A binder for this site has to cover an oily surface while accommodating the charged and polar groups around it. The target, a HipA N-terminal subdomain 1 domain-containing protein from Saprospirales, presents helical leucine, isoleucine and phenylalanine side chains alongside lysines, arginines and loops that offer hydrogen bonds.

Target sequence: MFNKLIDRFQVFFKSEDREVDLSTPVDSIAEFDLTYQHLIIGTLQHQDGQWSFAYSEAFKNQNQIKAIVDFPDKDKVYQSSMLFPFFSSRIPSLQRLKIQKAIPENFTMDEVGLLKMFGKQSITNPYQLVSS

The starting binder is a helical miniprotein of 93 residues: PSLAELLVELARAARALTEDGFEEGRVRAVDDTLEQIERIATPEQRQHKAEFFRDVDELFAKAYALGEPPAYENEIKVVLKPIFEKLINRLNQ

Modelled complex:
Amino acid sequence: MFNKLIDRFQVFFKSEDREVDLSTPVDSIAEFDLTYQHLIIGTLQHQDGQWSFAYSEAFKNQNQIKAIVDFPDKDKVYQSSMLFPFFSSRIPSLQRLKIQKAIPENFTMDEVGLLKMFGKQSITNPYQLVSS
Amino acid sequence: PSLAELLVELARAARALTEDGFEEGRVRAVDDTLEQIERIATPEQRQHKAEFFRDVDELFAKAYALGEPPAYENEIKVVLKPIFEKLINRLNQ
């Protein structure tokens, strides 16, 4: 029996070739808690056109869980006009027909909404992202 | 083609797949290259290919356990890169 990637990747091939440029409106206000079990690790925020991430005081006061590679300085408030890759990777490809069909017709297509809909869990880390 | 040439092509095809997206042609390009490698492979090299598919299957199993693979497509791209690198490094020994 031949072992081929094509058999595993079939789930991706039922899609339309459409690109959607994602952005976050400058006036959008959003807040998410990044959690692990019962601990809030940190908070992701958008306000005034800036994304920010900072670790919680509880996370800073413990030594059992290491800092996320993308955010190595526990005391720094990270800021960017663009959503950090650690979080943006949780947004699925919008060109897939199955993903497009899951999105309500009146949905405003932006990063905040898609993070709320699809971003809670990750296959690369155990942290859950919860809208607050 | 030599193994060295096939490994260069595998690296090129894997980069296109993981960086440019999961299109059928890009997946088939990887499969075609893996098939050419299989034709000249030693038993040890065939075992490295089997381990690669086990790693891919574990990745897809994780995605299916949490939802469906399309919901995790961008993370799957990120995880596939080191899986390909491991295979290429082992075949190049």
């Amino acid at each position: 029996m031949f072992n081929k990637l094509i058999d595993r990747f079939q789930v991706f091939f039922k899609s339309e070739d459409r690109e959607v440029d994602l952005s976050t409106p400058v006036d959008s206000i959003a807040e998410f808690d990044l959690t692990y079990q019962h601990l809030i690790i940190g908070t992701l925020q958008h306000q005034d056109g800036q994304w920010s991430f900072a670790y919680s005081e509880a996370f800073k006061n413990q030594n059992q869980i290491k800092a996320i590679v993308d955010f190595p300085d526990k005391d720094k408030v990270y800021q960017s006009s663009m959503l950090f890759p650690f979080f943006s990777s949780r947004i699925p490809s919008l060109q897939r027909l199955k993903i497009q069909k899951a999105i309500p017709e009146n949905f405003t297509m932006d990063e905040v909404g898609l993070l709320k809909m699809f971003g809670k869990q990750s296959i690369t880390n155990p942290y859950q992202l919860v809208s607050s | 083609p030599s193994l060295a040439e096939l490994l260069v092509e595998l690296a090129r095809a894997a980069r296109a797949l993981t960086e440019d997206g999961f299109e059928e042609g890009r997946v088939r390009a990887v499969d075609d290259t893996l098939e050419q490698i299989e034709r000249i492979a030693t038993p040890e090299q065939r075992q490295h290919k089997a381990e690669f598919f086990r790693d891919v299957d574990e990745l897809f199993a994780k995605a299916y356990a949490l939802g469906e693979p399309p919901a995790y497509e961008n993370e799957i791209k990120v995880v596939l890169k080191p899986i390909f690198e491991k295979l290429i490094n082992r075949l190049n020994q």

All structures and binding effects here are computed, and none is measured. Each variant adds one mutation to the best design so far and is compared with it.

We begin with valine 30 to proline, and the predicted effect is strongly negative. Val30, in the binder's second helix, rests against target Leu5, whereas the variant has no reliable binding arrangement. Proline lacks the amide hydrogen needed for helical hydrogen bonding, so it probably distorts the helix.

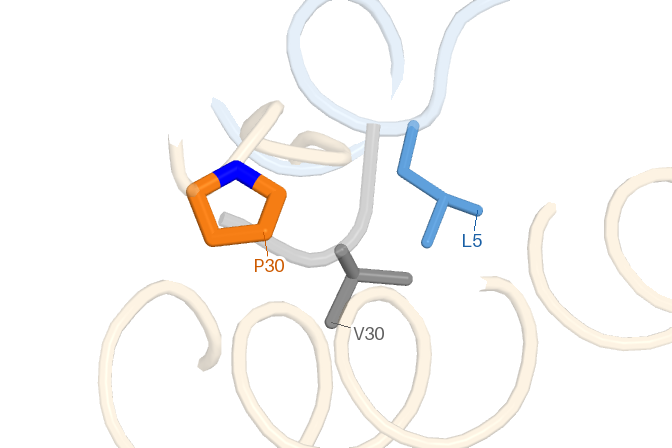
Valine 30 to proline, overlaid on the earlier pose near target Leu5, with the old side chain gray, the new one orange and target residues blue. Throughout, dashed lines are the polar contacts of just the one model drawn; the description keeps to bonds found in a majority of the models.

Glutamate 75 to asparagine has a roughly neutral predicted effect. From the fourth helix, Glu75 hydrogen bonds to target Ser122, Thr124 and the backbone of Ile123. The shorter asparagine gives up these bonds, still touches Ile123 and bonds to the backbone of target Ser89. Elsewhere, binder Ile76 reaches target Phe12, while binder Phe22 loses its backbone hydrogen bond to target Arg96. Gains and losses seem to balance, and Glu75 stays.

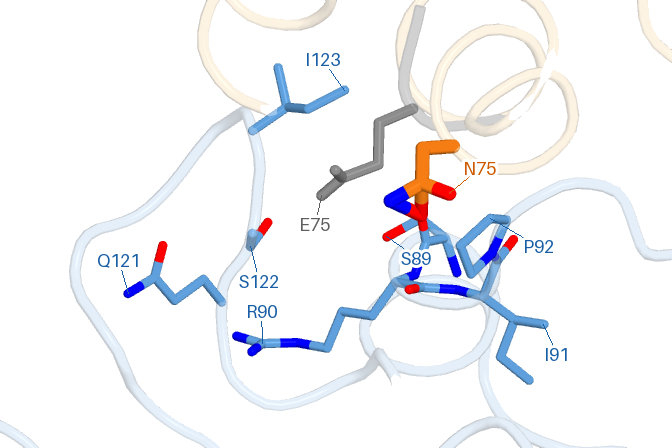
Glutamate 75 to asparagine, with target Ser89, Ser122 and Ile123.

For lysine 49 to asparagine, the predicted effect is sharply negative. Lys49, in the third helix, only grazes target Asn3, yet the variant cannot be placed convincingly. So faint a contact does not explain this, though asparagine's weak preference for helices may contribute.

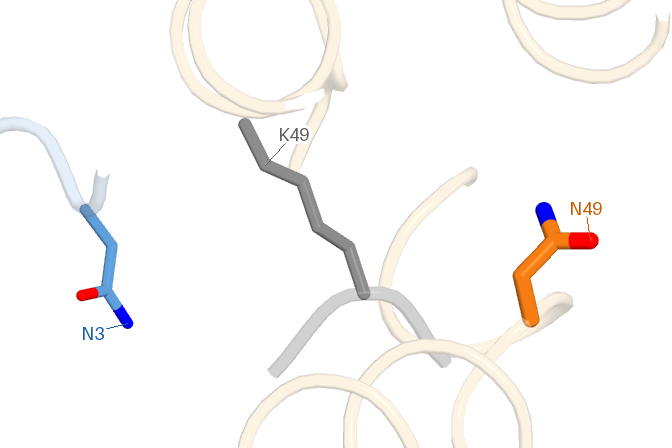
Lysine 49 to asparagine, overlaid on the earlier pose near target Asn3.

Next comes phenylalanine 22 to tyrosine, with a large negative predicted effect. This binder loop residue lies against target Phe9 and Phe12, and makes the backbone hydrogen bond to target Arg96. With tyrosine, the docking becomes uncertain. The added hydroxyl may need more room, or more polar company, than this spot offers.

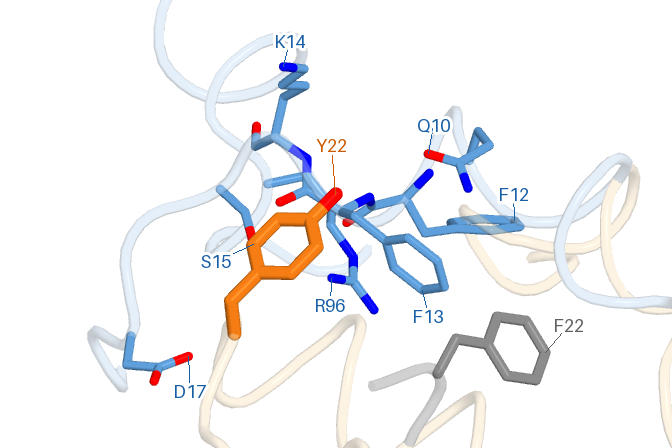
Phenylalanine 22 to tyrosine, overlaid on the earlier pose near target Phe12, Phe13 and Arg96.

Changing leucine 17 to tyrosine has a strongly negative predicted effect. Leu17, in the first helix, just brushes target Phe9, and the variant yields no dependable complex. The larger ring might disturb the binder's own packing, but the contacts cannot tell us.

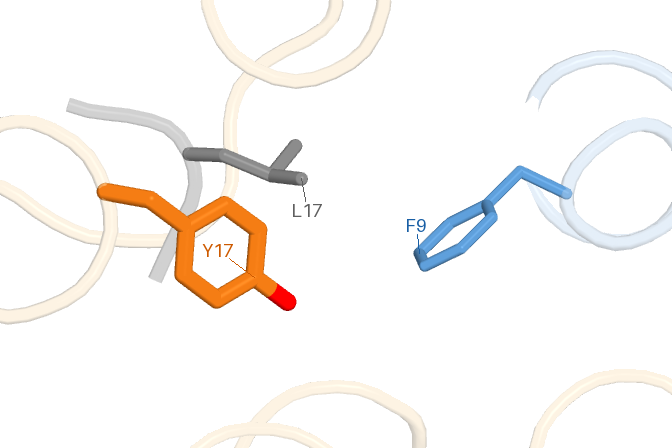
Leucine 17 to tyrosine, overlaid on the earlier pose near target Phe9.

With glutamate 73 to serine, the predicted effect is about neutral. Glu73, in the fourth helix, touches target Phe12 and Ser93 and forms a salt bridge with Arg96; serine retains only Phe12. The hydrogen bonds from binder Phe22 to target Arg96 and binder Glu75 to target Thr124 also go. These polar links may gain little over contact with water. Glu73 is retained.

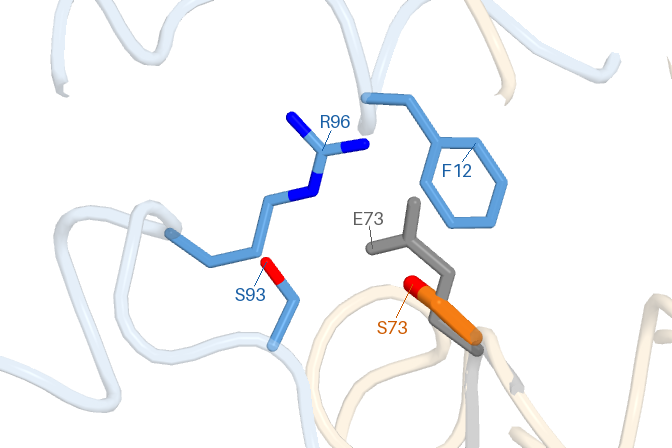
Glutamate 73 to serine, with target Phe12, Ser93 and Arg96.

Glutamate 68 to arginine produces a large negative predicted effect. Glu68, in the loop before the fourth helix, forms a salt bridge with target Lys98. The variant has no trustworthy pose, plausibly because reversing the charge turns attraction into repulsion.

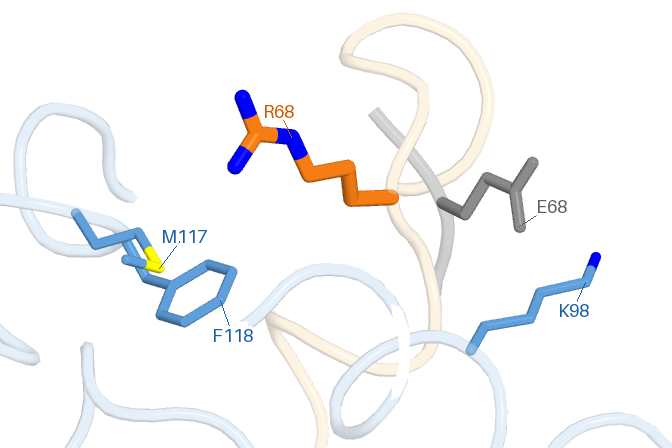
Glutamate 68 to arginine, with target Lys98, Met117 and Phe118.

When we change phenylalanine 52 to leucine, the predicted effect is strongly negative. Phe52 reaches from the third helix to target Leu5; without it, the binder's placement is unresolved. Leucine is also hydrophobic, so the ring's size or shape probably matters.

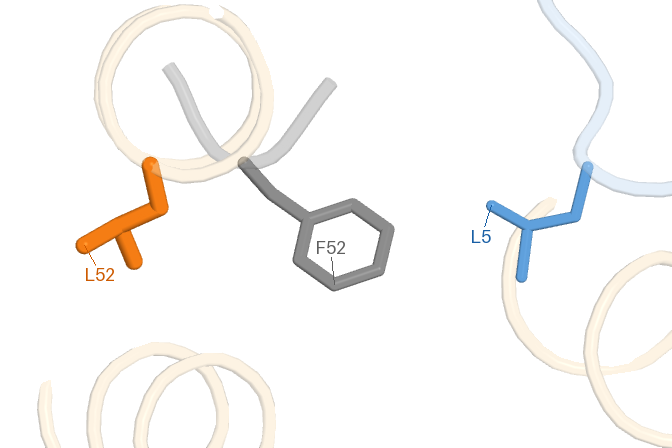
Phenylalanine 52 to leucine, overlaid on the earlier pose near target Leu5.

Valine 27 to phenylalanine is essentially neutral in its predicted effect. Either side chain, projecting from the second helix, meets target Leu5, Ile6, Phe9 and Phe13. Binder Glu24 newly touches target Ile6, and binder Ile76 touches target Phe9. There appears to be room for a ring but no advantage, so Val27 remains.

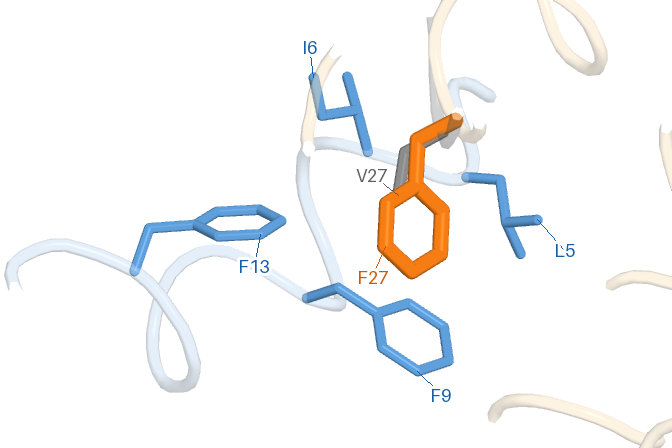
Valine 27 to phenylalanine, with target Leu5, Ile6, Phe9 and Phe13.

For phenylalanine 22 to leucine, the predicted effect is positive. Leucine preserves the contacts with target Phe9 and Phe12 and the backbone bond to Arg96, and neighboring binder Glu23 gains a salt bridge to that arginine. Taken with the tyrosine result, this suggests that a compact nonpolar side chain lets the loop settle more favorably. Leu22 joins the best design so far.

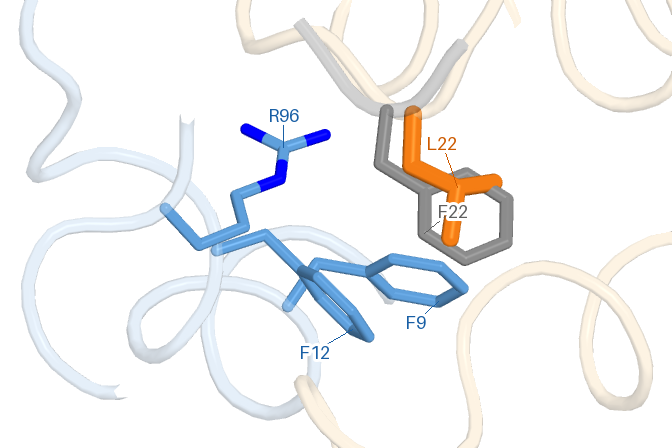
Phenylalanine 22 to leucine, with target Phe9, Phe12 and Arg96.

Alanine 63 to tryptophan has a negative predicted effect. Ala63, in the third helix, skims target Ile123, and the much larger tryptophan only skims Ile123 and Arg96. Binder Pro70 gains target Pro92 and Phe118, and binder Ala71 gains target Arg90. However, binder Leu22 and Glu23 lose their bonds to Arg96, and binder Lys62 leaves Ile123. The bulk seems to shift the interface without fitting closely itself, and Ala63 stays.

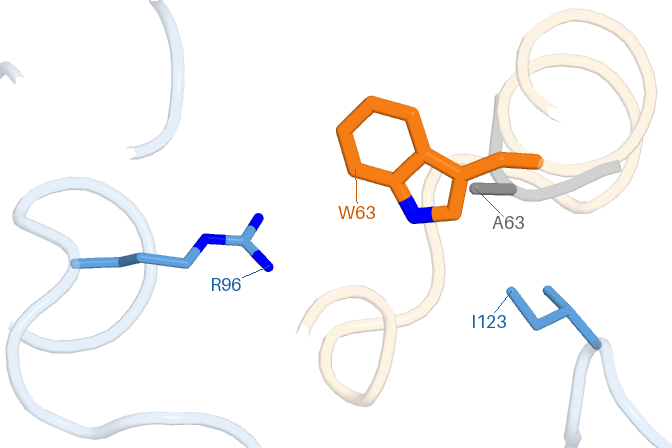
Alanine 63 to tryptophan, with target Arg96 and Ile123.

The predicted effect of alanine 71 to valine is positive. Early in the fourth helix, alanine lies only loosely near target Arg90, Pro92 and Ile99, whereas valine sits against target Phe118. Its extra methyl groups probably fill a gap and cover nonpolar surface. We carry Val71 forward with Leu22.

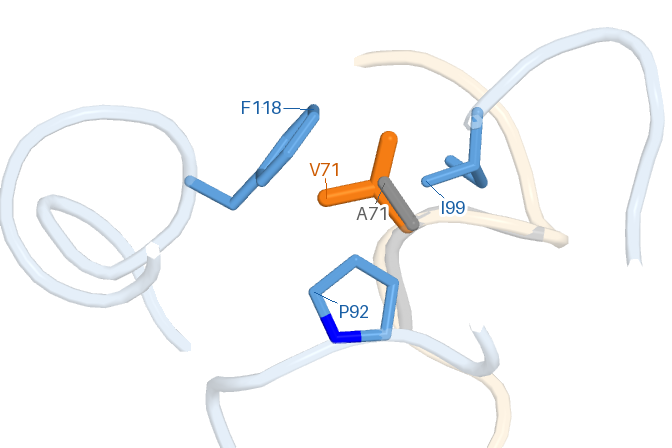
Alanine 71 to valine, with target Pro92, Ile99 and Phe118.

With glutamate 35 to proline, the predicted effect is heavily negative. Neither residue makes a lasting target contact in this comparison, but the position lies in the second helix. There, binder Arg28 loses target Ile6, and binder Asp31 loses both target Lys4 and its hydrogen bond to the backbone of Leu5. Proline likely deforms the helix and displaces these neighbors.

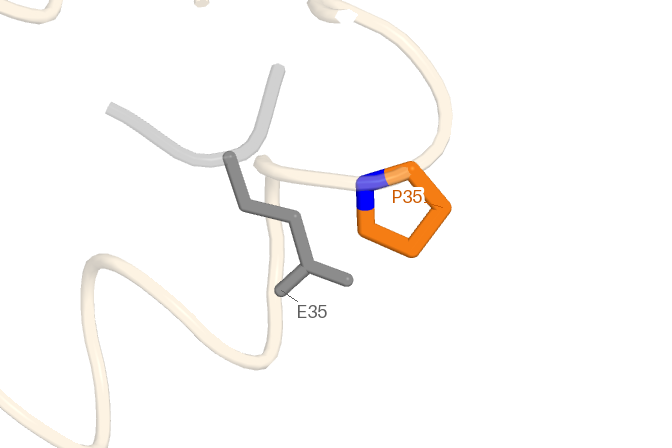
Glutamate 35 to proline, with the old binder overlaid on the new pose and no target residue near enough to draw.

Phenylalanine 60 to leucine brings a strongly negative predicted effect. From the third helix, Phe60 spans target Arg8, Phe9 and Phe12. The leucine variant finds no credible binding position, perhaps because a smaller side chain cannot cover what the flat ring does.

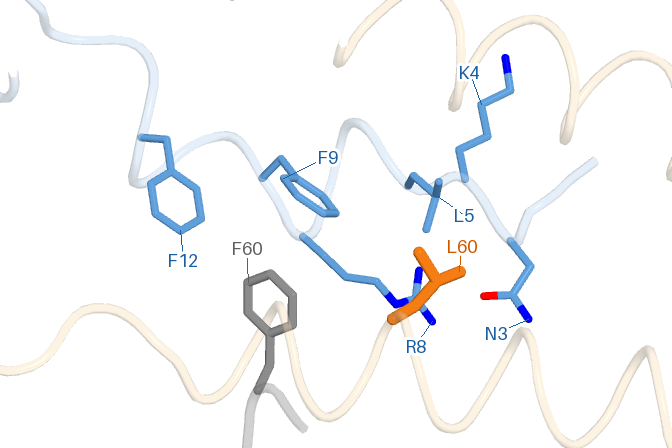
Phenylalanine 60 to leucine, overlaid on the earlier pose near target Arg8, Phe9 and Phe12.

For tyrosine 72 to phenylalanine, the predicted effect is positive. Tyr72, in the fourth helix, touches target Ile123, while phenylalanine extends the contact to Gln121 and Ser122. Removing the hydroxyl may let the ring lie closer to this loop without burying an unsatisfied polar group. Phe72 enters the best design so far.

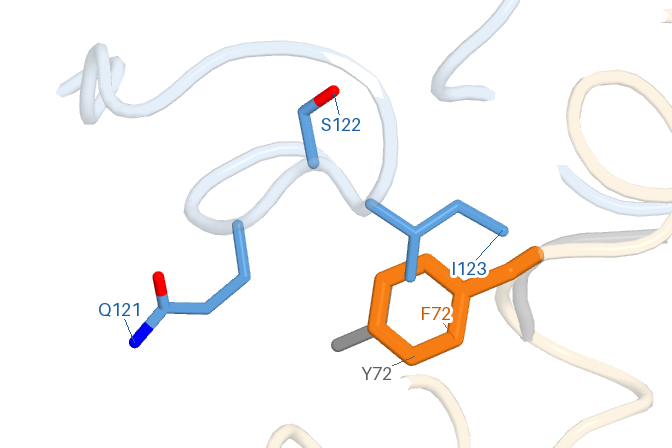
Tyrosine 72 to phenylalanine, with target Gln121, Ser122 and Ile123.

Glutamate 24 to phenylalanine gives a large negative predicted effect. Glu24, in the second helix, touches target Phe13. The ring keeps that contact and adds target Ile6, but binder Arg28 loses its own contact with Ile6. This exchange hardly explains so large a drop, and Glu24 stays.

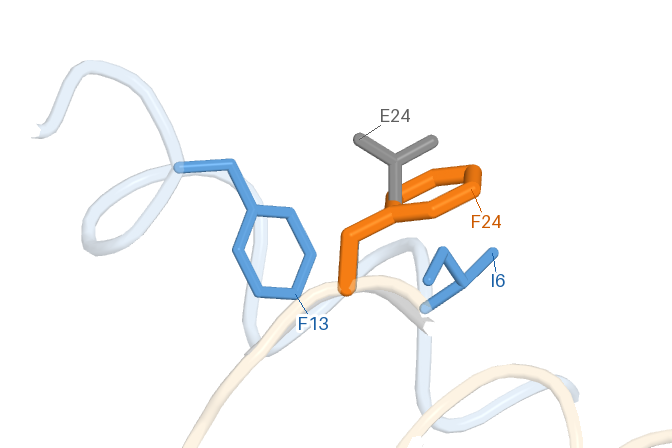
Glutamate 24 to phenylalanine, with target Ile6 and Phe13.

The best design overall combines Leu22, Val71 and Phe72. It is predicted to bind far better than the starting design, with a confidently modelled interface.

Final sequence: PSLAELLVELARAARALTEDGLEEGRVRAVDDTLEQIERIATPEQRQHKAEFFRDVDELFAKAYALGEPPVFENEIKVVLKPIFEKLINRLNQ

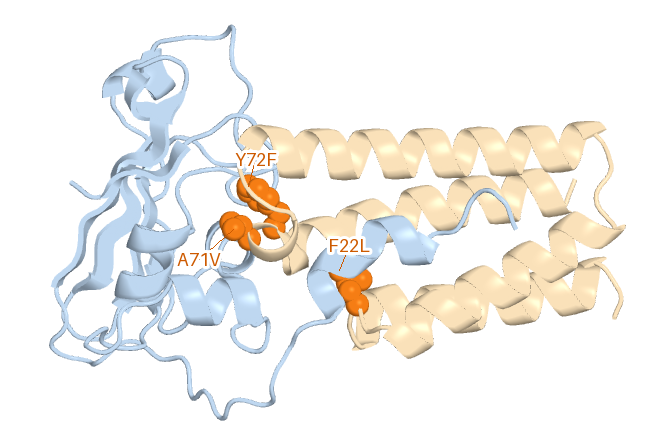
The final complex, with the target pale blue, the binder pale orange and side chains that differ from the start as orange spheres.

What does this target want? The predictions favor well-fitted nonpolar cover for its Leu5, Ile6, Phe9, Phe12 and Phe13. On the binder, that means phenylalanine at 52 and 60, leucine at 22, and valine at 30 and 27, though 27 also accepts a ring. Toward target Phe118 and the Gln121 to Ile123 loop, they favor valine at binder position 71 and phenylalanine at 72.

Around these patches, the modelled binder sets acidic side chains against the target's basic ones, notably Glu68 against target Lys98 and Glu23 against target Arg96, while binder Asp31 bonds to the target backbone. Binder positions 73 and 75 tolerate the smaller polar residues tried. The predictions disfavor proline within the second helix, arginine at 68, tyrosine at 17 or 22, and bulky rings at 24 or 63. They also favor keeping Lys49, a reminder that a residue with little target contact can still matter.